The target is a DUF1161 domain-containing protein from Solimonas, possibly just one domain of it. The site comprises the face of a helix, the loop that follows it and an adjoining strand. The binder is an antibody Fv, with residues numbered sequentially along each chain. Every structure and binding verdict here comes from computation, not measurement.

Target sequence: MRHILLGTVLATMATPALPAKACEELGAEISAKIEAKGIRGYSLRLVPAAQVGDQTVVGSCESGAMKLVYRRQ

Starting design: VH: EVQLVQSGAEVKKPGESLKISCKGSGYTFTSYAIGWVRQMPGKGLEWMGIIYLDDSGTRYSPSFQGQVTISADKSISTAYLQWSSLKASDTAMYYCARQNVKDAQFAFDIWGQGTMVTVSS VL: DIQMTQSPSTLSASVGDRVTITCRASQSVLGVRAWYQQRPGKAPKLLIYKFSTLASGVPSRFSGSGSGTEFTLTISSLQPDDFATYYCQHYNFYNKRWTFGQGTKVEIK

Structure prediction before any mutation:
């Protein structure tokens, strides 16, 4: 009955949901809102929440696991 | 009807200057951007750059930065692509296209008919 | 900078065939994707934006899919008007640049 050790490892190693499409759609909406304000000297990146550091967060996707970060250029 | 109408075909010699035009109609011109796309004979599409008509800001592909100038005259709803000194390698079809931010598209939803530029001795 | 590589470069197909064109990005970079159709002697036409959203007036036989570095255009039942060259496009949110794939020519068999 302890295939759960293997199953537990598999469950904890479960692949993230298909995040790129949902995060990219959010990024497009955020970019559209920023540019509607006439702001275009910026970039967006997608980073894991643990790697945000002092970067400015403008969106969150994948249940908070991924953050959209904004940088002036 | 929303449309972009480009200036007619050009036959030029190396070293000559050229300014081609793209006139928008049927929409609020300053609410969108105009991008320029090159297509060399028998080749694919290459994004050259864009002008944002609300503030006249420009952005260029690295391959075209310093090679062309993109500009606009908002009073006549017209964008321009300009060379100061044409080369034979500038022989191509040039399209203008409207960039649509609405619904977060970031795509070119309306295209001009193209302007053929031929540069030869 | 992102390179977009389409496959195949050319395909031959018959009316009624299901056609799939693949576009692969050289890196995973946050952005949106689009597809364009160019008939011979004509300007390009937007087919699909934001991966799978059909542009206005585009028939439902066209569909887009994919994630990560790979996305596809599918024509479920090829029609005579669909013999054209198809281009994928990526818009990069980091540098605000558009990149086209090299194109896929769909020819009559």
């Amino acid at each position: 009955m302890r295939h759960i050790l293997l199953g537990t490892v598999l469950a904890t190693m479960a692949t993230p949901a298909l995040p790129a499409k949902a995060c990219e759609e959010l990024g497009a909406e955020i970019s559209a809102k920023i540019e509607a304000k006439g702001i275009r000297g910026y970039s967006l990146r997608l980073v894991p929440a643990a790697q945000v550091g002092d970067q400015t967060v403008v969106g969150s996707c994948e249940s908070g696991a991924m953050k959209l970060v904004y940088r002036r250029q | 009807e929303v449309q972009l109408v480009q200036s007619g075909a050009e036959v030029k010699k190396p070293g000559e200057s050229l300014k081609i035009s793209c006139k928008g109609s049927g929409y609020t011109f300053t609410s969108y951007a105009i991008g320029w796309v090159r297509q060399m004979p028998g080749k694919g599409l290459e994004w050259m750059g864009i002008i944002y008509l609300d503030d006249s800001g420009t952005r260029y592909s690295p391959s075209f930065q310093g090679q062309v100038t993109i500009s606009a005259d908002k009073s006549i709803s017209t964008a321009y692509l300009q060379w100061s000194s044409l080369k034979a390698s500038d022989t191509a079809m040039y399209y203008c296209a409207r960039q649509n931010v609405k619904d977060a598209q970031f795509a070119f939803d309306i295209w001009g008919q193209g302007t053929m530029v031929t540069v030869s001795s | 900078d992102i390179q977009m590589t389409q496959s195949p470069s050319t395909l031959s197909a018959s009316v009624g065939d299901r056609v799939t064109i693949t576009c692969r990005a050289s890196q995973s970079v946050l952005g949106v994707r689009a597809w364009y159709q160019q008939r011979p002697g004509k300007a390009p036409k937007l087919l699909i934006y934001k991966f799978s959203t059909l542009a206005s007036g585009v028939p439902s036989r066209f569909s887009g899919s994919g994630s990560g570095t790979e996305f596809t255009l599918t024509i479920s039942s090829l029609q005579p008007d669909d013999f054209a060259t198809y281009y994928c496009q990526h818009y990069n949110f980091y540098n605000k640049r558009w990149t086209f794939g090299q194109g896929t020519k769909v020819e009559i068999k």

Initially, heavy-chain CDR-H2 gathers around R40 in the target's loop, CDR-H3 rests on the helix, and the light chain spans helix and strand. Each candidate is compared with the baseline, the best design so far.

What does heavy-chain D54T do to the strength of the complex?

Prediction: Nothing notable. This CDR-H2 position trades a salt bridge with target R40 for a hydrogen bond. Heavy-chain D55 still pairs with that arginine, which may make a second negative charge dispensable. The baseline keeps D54.

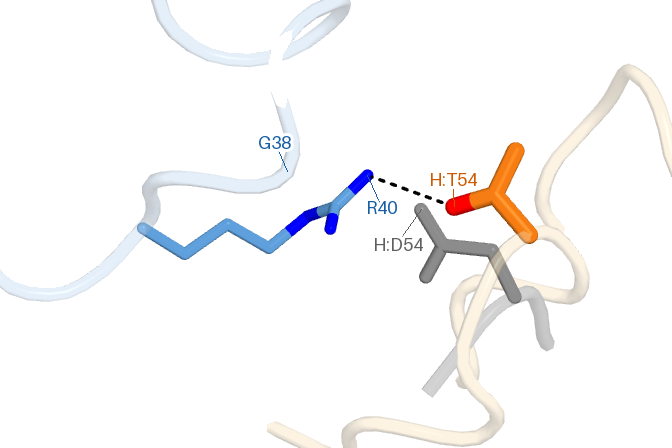
Heavy-chain D54T near target G38 and R40, with the old side chain gray, the new one orange and target residues blue, as in all close-ups. In every panel, a dashed line is a polar contact in that particular model; the description keeps to bonds found in a majority of the models.

Is it true that light-chain K50R + F51V + F93G would leave binding unaffected?

Prediction: No, binding would drop. In CDR-L2, position 50 only grazes target E25 either way, while valine gives up F51's packing on target K21 and E24. In CDR-L3, glycine loses F93's packing on target G27 and A28 and its backbone hydrogen bond with target L44. Losing two rings plausibly leaves the helix less covered, but their shares cannot be separated. The candidate is dropped.

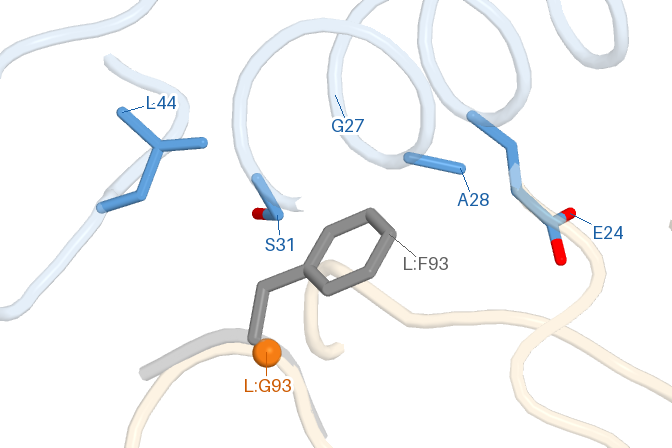
Light-chain F93G with target E24, G27, A28, S31 and L44.

If heavy-chain F106Y + light-chain Y91L + F93Y were the only differences from the baseline, would binding remain the same?

Prediction: No, it would decrease. Heavy-chain Y106 hydrogen-bonds to target S31 and E35 but gives up packing on A28 and A32. Light-chain Y93 adds a hydrogen bond to the target A28 backbone, and L91 loses a faint touch on E35. The salt bridge from heavy-chain D55 to target R40 also disappears. The new hydrogen bonds apparently fail to offset these losses, and the baseline stands.

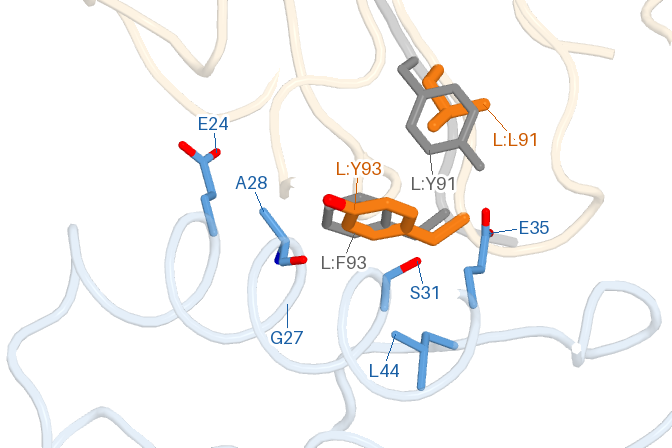
Light-chain F93Y + Y91L with target E24, G27, A28, S31, E35 and L44.

How does light-chain K96R affect the strength of the complex?

Prediction: It strengthens it. The CDR-L3 lysine packs against target Y42 and hydrogen-bonds to it. Arginine does both and adds a salt bridge with target E35, probably because its longer reach and broad guanidinium group can serve helix and strand together. This becomes the baseline.

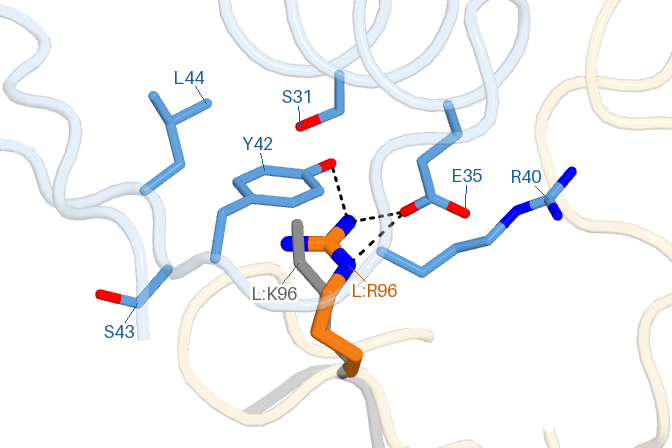
Light-chain K96R with target S31, E35, R40, Y42, S43 and L44.

Would heavy-chain V101Y leave binding to the target unaffected?

Prediction: No, binding would rise. Valine in CDR-H3 packs only on target E35. Tyrosine keeps that contact and extends to target R40, adding packing and a hydrogen bond. Light-chain R96 also gains a hydrogen bond to target S31, so the benefit may not be purely local. Y101 joins the baseline.

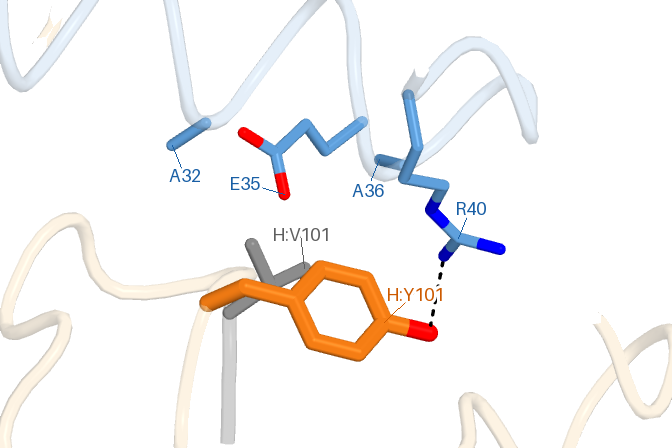
Heavy-chain V101Y with target A32, E35, A36 and R40.

With heavy-chain F106Y + light-chain S52N + F93S, would binding stay the same?

Prediction: No, it would decrease sharply. Light-chain serine 93 loses the ring's packing on target G27 and A28, along with the backbone bond to L44. Heavy-chain Y106 hydrogen-bonds to the target A32 backbone but no longer packs on A32 or E35. Light-chain position 52 remains marginal, and R96 loses its salt bridge with target E35. The damage cannot be assigned to one mutation, and none is kept.

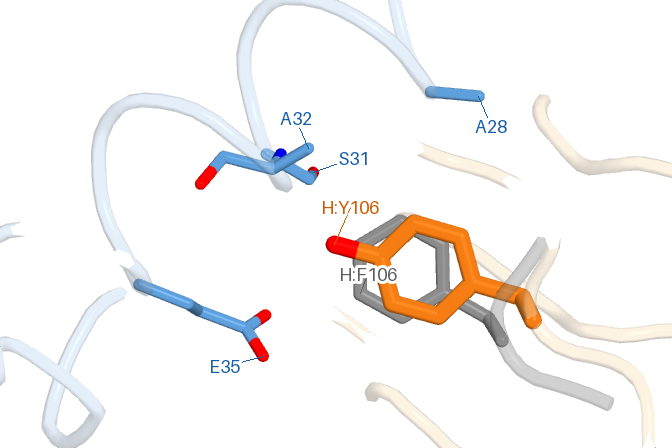
Heavy-chain F106Y with target A28, S31, A32 and E35.

What does heavy-chain A104G do to the strength of the complex?

Prediction: Little or nothing. Removing this CDR-H3 methyl group reduces packing on target A28 to a light brush against A28 and A32, suggesting that the contact contributes little. The baseline retains alanine.

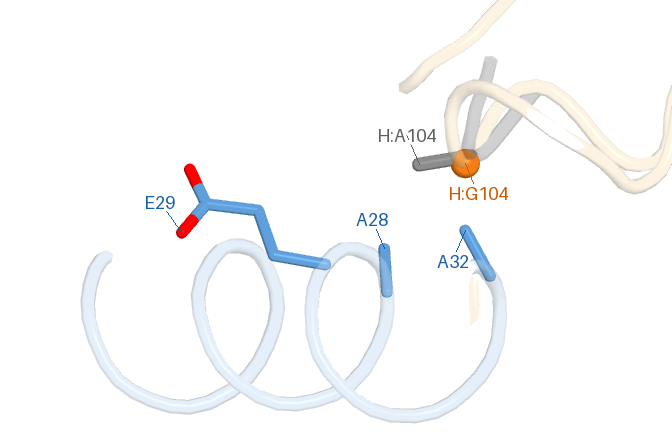
Heavy-chain A104G with target A28, E29 and A32.

Is it true that heavy-chain F106I would leave binding unaffected?

Prediction: No, binding would drop. Phenylalanine lies across target A28, S31, A32 and E35, whereas isoleucine reaches only A28. Heavy-chain R59 and Y101 also lose hydrogen bonds to target R40. The small helix residues seem to offer a flat surface that a ring covers better than a branched chain. F106 stays.

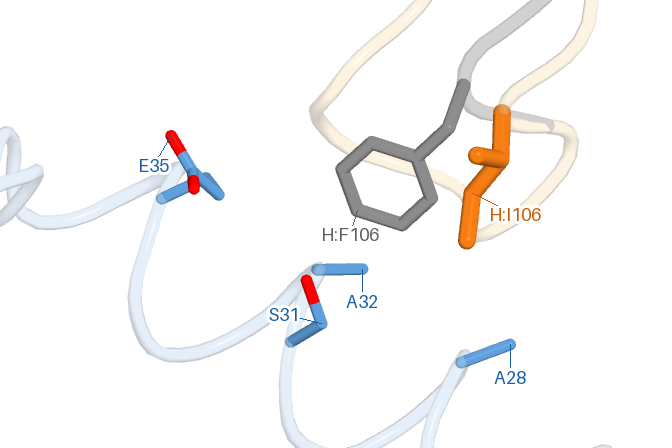
Heavy-chain F106I with target A28, S31, A32 and E35.

If heavy-chain Y52F + D54Y + light-chain N95L were the only differences from the baseline, would binding remain the same?

Prediction: No, it would decrease substantially. Heavy-chain F52 still packs on target R40, and light-chain position 95 has no lasting contact before or after. Heavy-chain Y54, however, packs on target G38 instead of pairing with R40, and heavy-chain D55 and R59 lose their bonds to R40 too. Since D54T is tolerated, the likely problem is wider disruption around the arginine, though no mutation is isolated. The baseline stands.

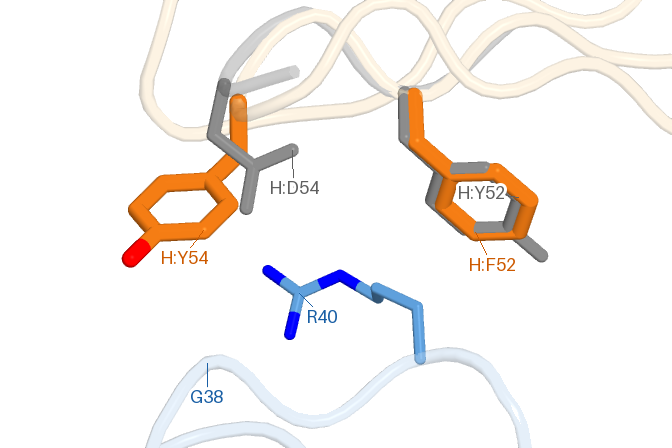
Heavy-chain D54Y + Y52F near target G38 and R40, with the old binder superimposed on the new pose.

What do light-chain F51L + F93H + Y94D do to the strength of the complex?

Prediction: They strengthen it. H93 keeps the backbone bond with target L44, packs on G27 and L44, and hydrogen-bonds to S31. L51 packs on target K21 and makes a backbone-mediated hydrogen bond to E24. D94 loses contact with target S43 but still packs on R45, a compatible charge, although no salt bridge appears. CDR-L1 also gains packing on target P16, L18 and C23. Credit belongs to the set, and all three enter the baseline.

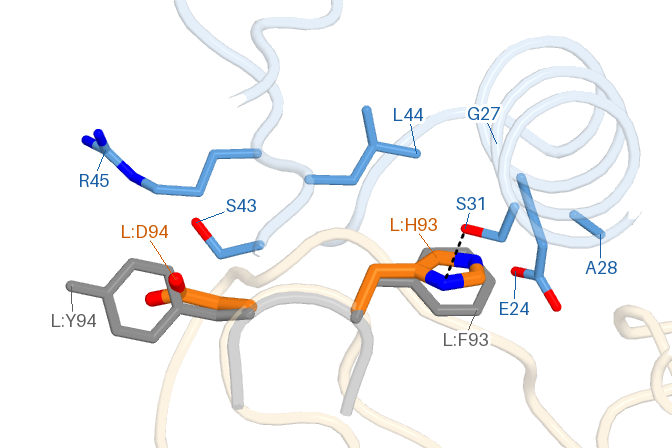
Light-chain F93H + Y94D with target E24, G27, A28, S31, S43, L44 and R45.

Would light-chain L51Y leave binding to the target unaffected?

Prediction: No, binding would drop. Tyrosine keeps leucine's contacts with target K21 and E24, but neighboring light-chain K50 loses its salt bridge with target E25 and its hydrogen bond to K21. The larger side chain may nudge CDR-L2 out of position. Leucine stays.

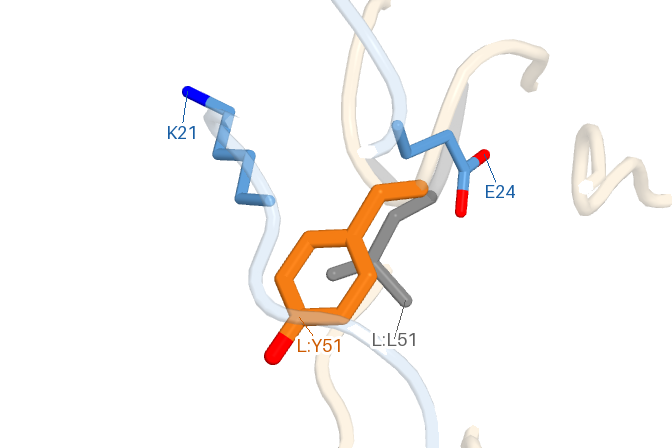
Light-chain L51Y with target K21 and E24.

With heavy-chain F106L + light-chain G31R + S52T, would binding stay the same?

Prediction: No, it would fall steeply. Heavy-chain L106, like isoleucine, holds only target A28. Light-chain T52 loses serine's hydrogen bond to target K21, R31 merely grazes target E24, and CDR-L1 loses contacts with target P16, A17 and L18. The missing ring probably contributes, but may not account for the whole loss. The candidate is discarded.

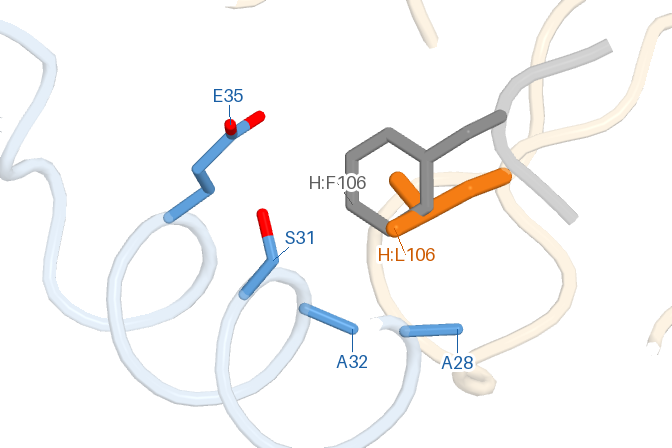
Heavy-chain F106L with target A28, S31, A32 and E35.

How does light-chain V32I affect the strength of the complex?

Prediction: It makes no notable difference. Valine in CDR-L1 skims target E24 and A28, while isoleucine packs on A28, apparently too small a gain to matter. The baseline keeps valine.

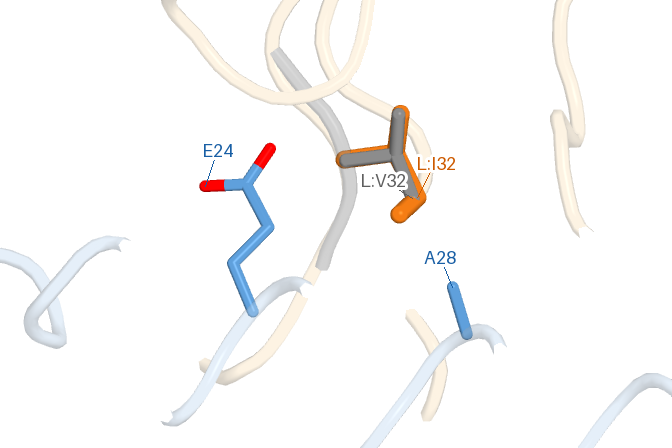
Light-chain V32I with target E24 and A28.

Is it true that heavy-chain Y101S would leave binding unaffected?

Prediction: Yes, essentially unaffected. Serine gives up packing on target E35 and R40 and the hydrogen bond to R40, only brushing A32 and E35. The contacts do not explain why this costs so little when tyrosine improves on valine in the earlier baseline. Y101 is retained, but looks dispensable in this setting.

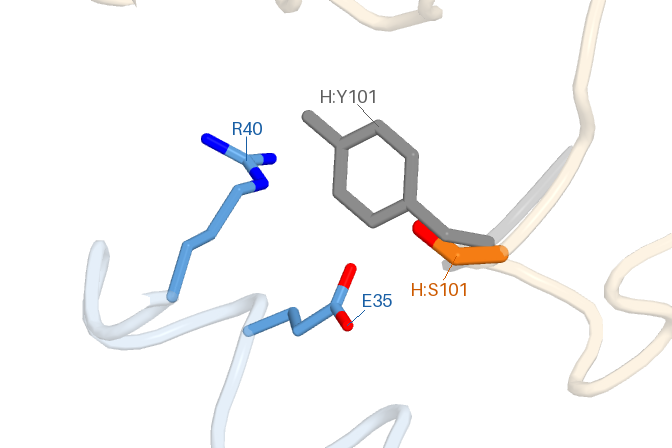
Heavy-chain Y101S with target E35 and R40.

If light-chain G31T were the only difference from the baseline, would binding remain the same?

Prediction: Yes, about the same. Both residues sit at the fringe of target E24. CDR-L1 loses contacts with target P16, A17 and L18 without a clear penalty, suggesting that this stretch adds little. Glycine stays.

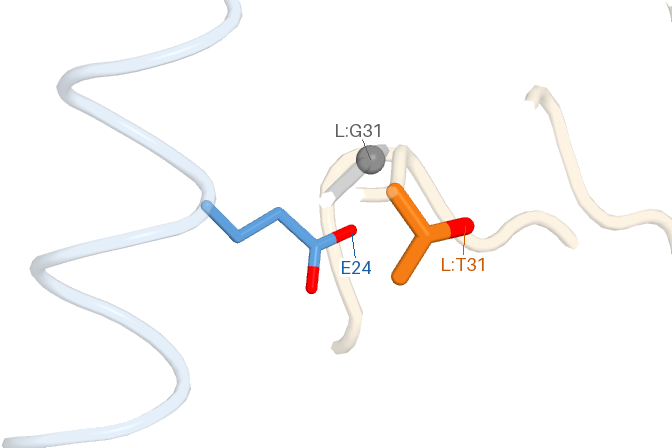
Light-chain G31T with target E24.

The best design carries heavy-chain V101Y and light-chain F51L + F93H + Y94D + K96R. It has a confidently modelled interface and is predicted to bind far better than the start.

Final design: VH: EVQLVQSGAEVKKPGESLKISCKGSGYTFTSYAIGWVRQMPGKGLEWMGIIYLDDSGTRYSPSFQGQVTISADKSISTAYLQWSSLKASDTAMYYCARQNYKDAQFAFDIWGQGTMVTVSS VL: DIQMTQSPSTLSASVGDRVTITCRASQSVLGVRAWYQQRPGKAPKLLIYKLSTLASGVPSRFSGSGSGTEFTLTISSLQPDDFATYYCQHYNHDNRRWTFGQGTKVEIK

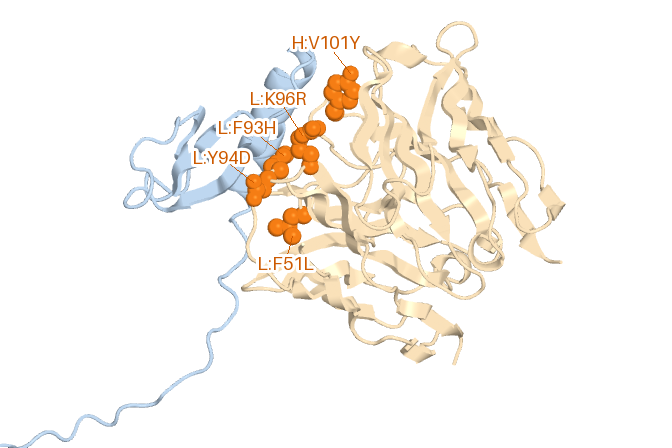
The final complex, with the target pale blue, the binder pale orange and side chains that differ from the start as orange spheres.

The predictions favor phenylalanine at heavy-chain 106, lying across the target helix from A28 to E35. Around target R40, they favor heavy-chain Y52 and the aspartates at 54 and 55, although threonine can serve at 54. Tyrosine at heavy-chain 101 improves on valine, but serine later does about as well as tyrosine.

At light-chain 96, arginine is preferred to lysine; in the final model it lies against target R40 and Y42, without the earlier E35 salt bridge. Light-chain 93 appears to need a ring and its backbone bond to target L44, with histidine favored as part of a set with L51 and D94. Light-chain R33 and K50 supply positive charges for target E24 and E25, while L30 packs on a hydrophobic patch including target L44, L46 and L68.

The predictions discourage isoleucine at heavy-chain 106 and tyrosine in place of light-chain L51. Less certainly, because the evidence comes from combined mutations, they argue against leucine or tyrosine at heavy-chain 106, small residues at light-chain 93, and changes that break both salt bridges to target R40.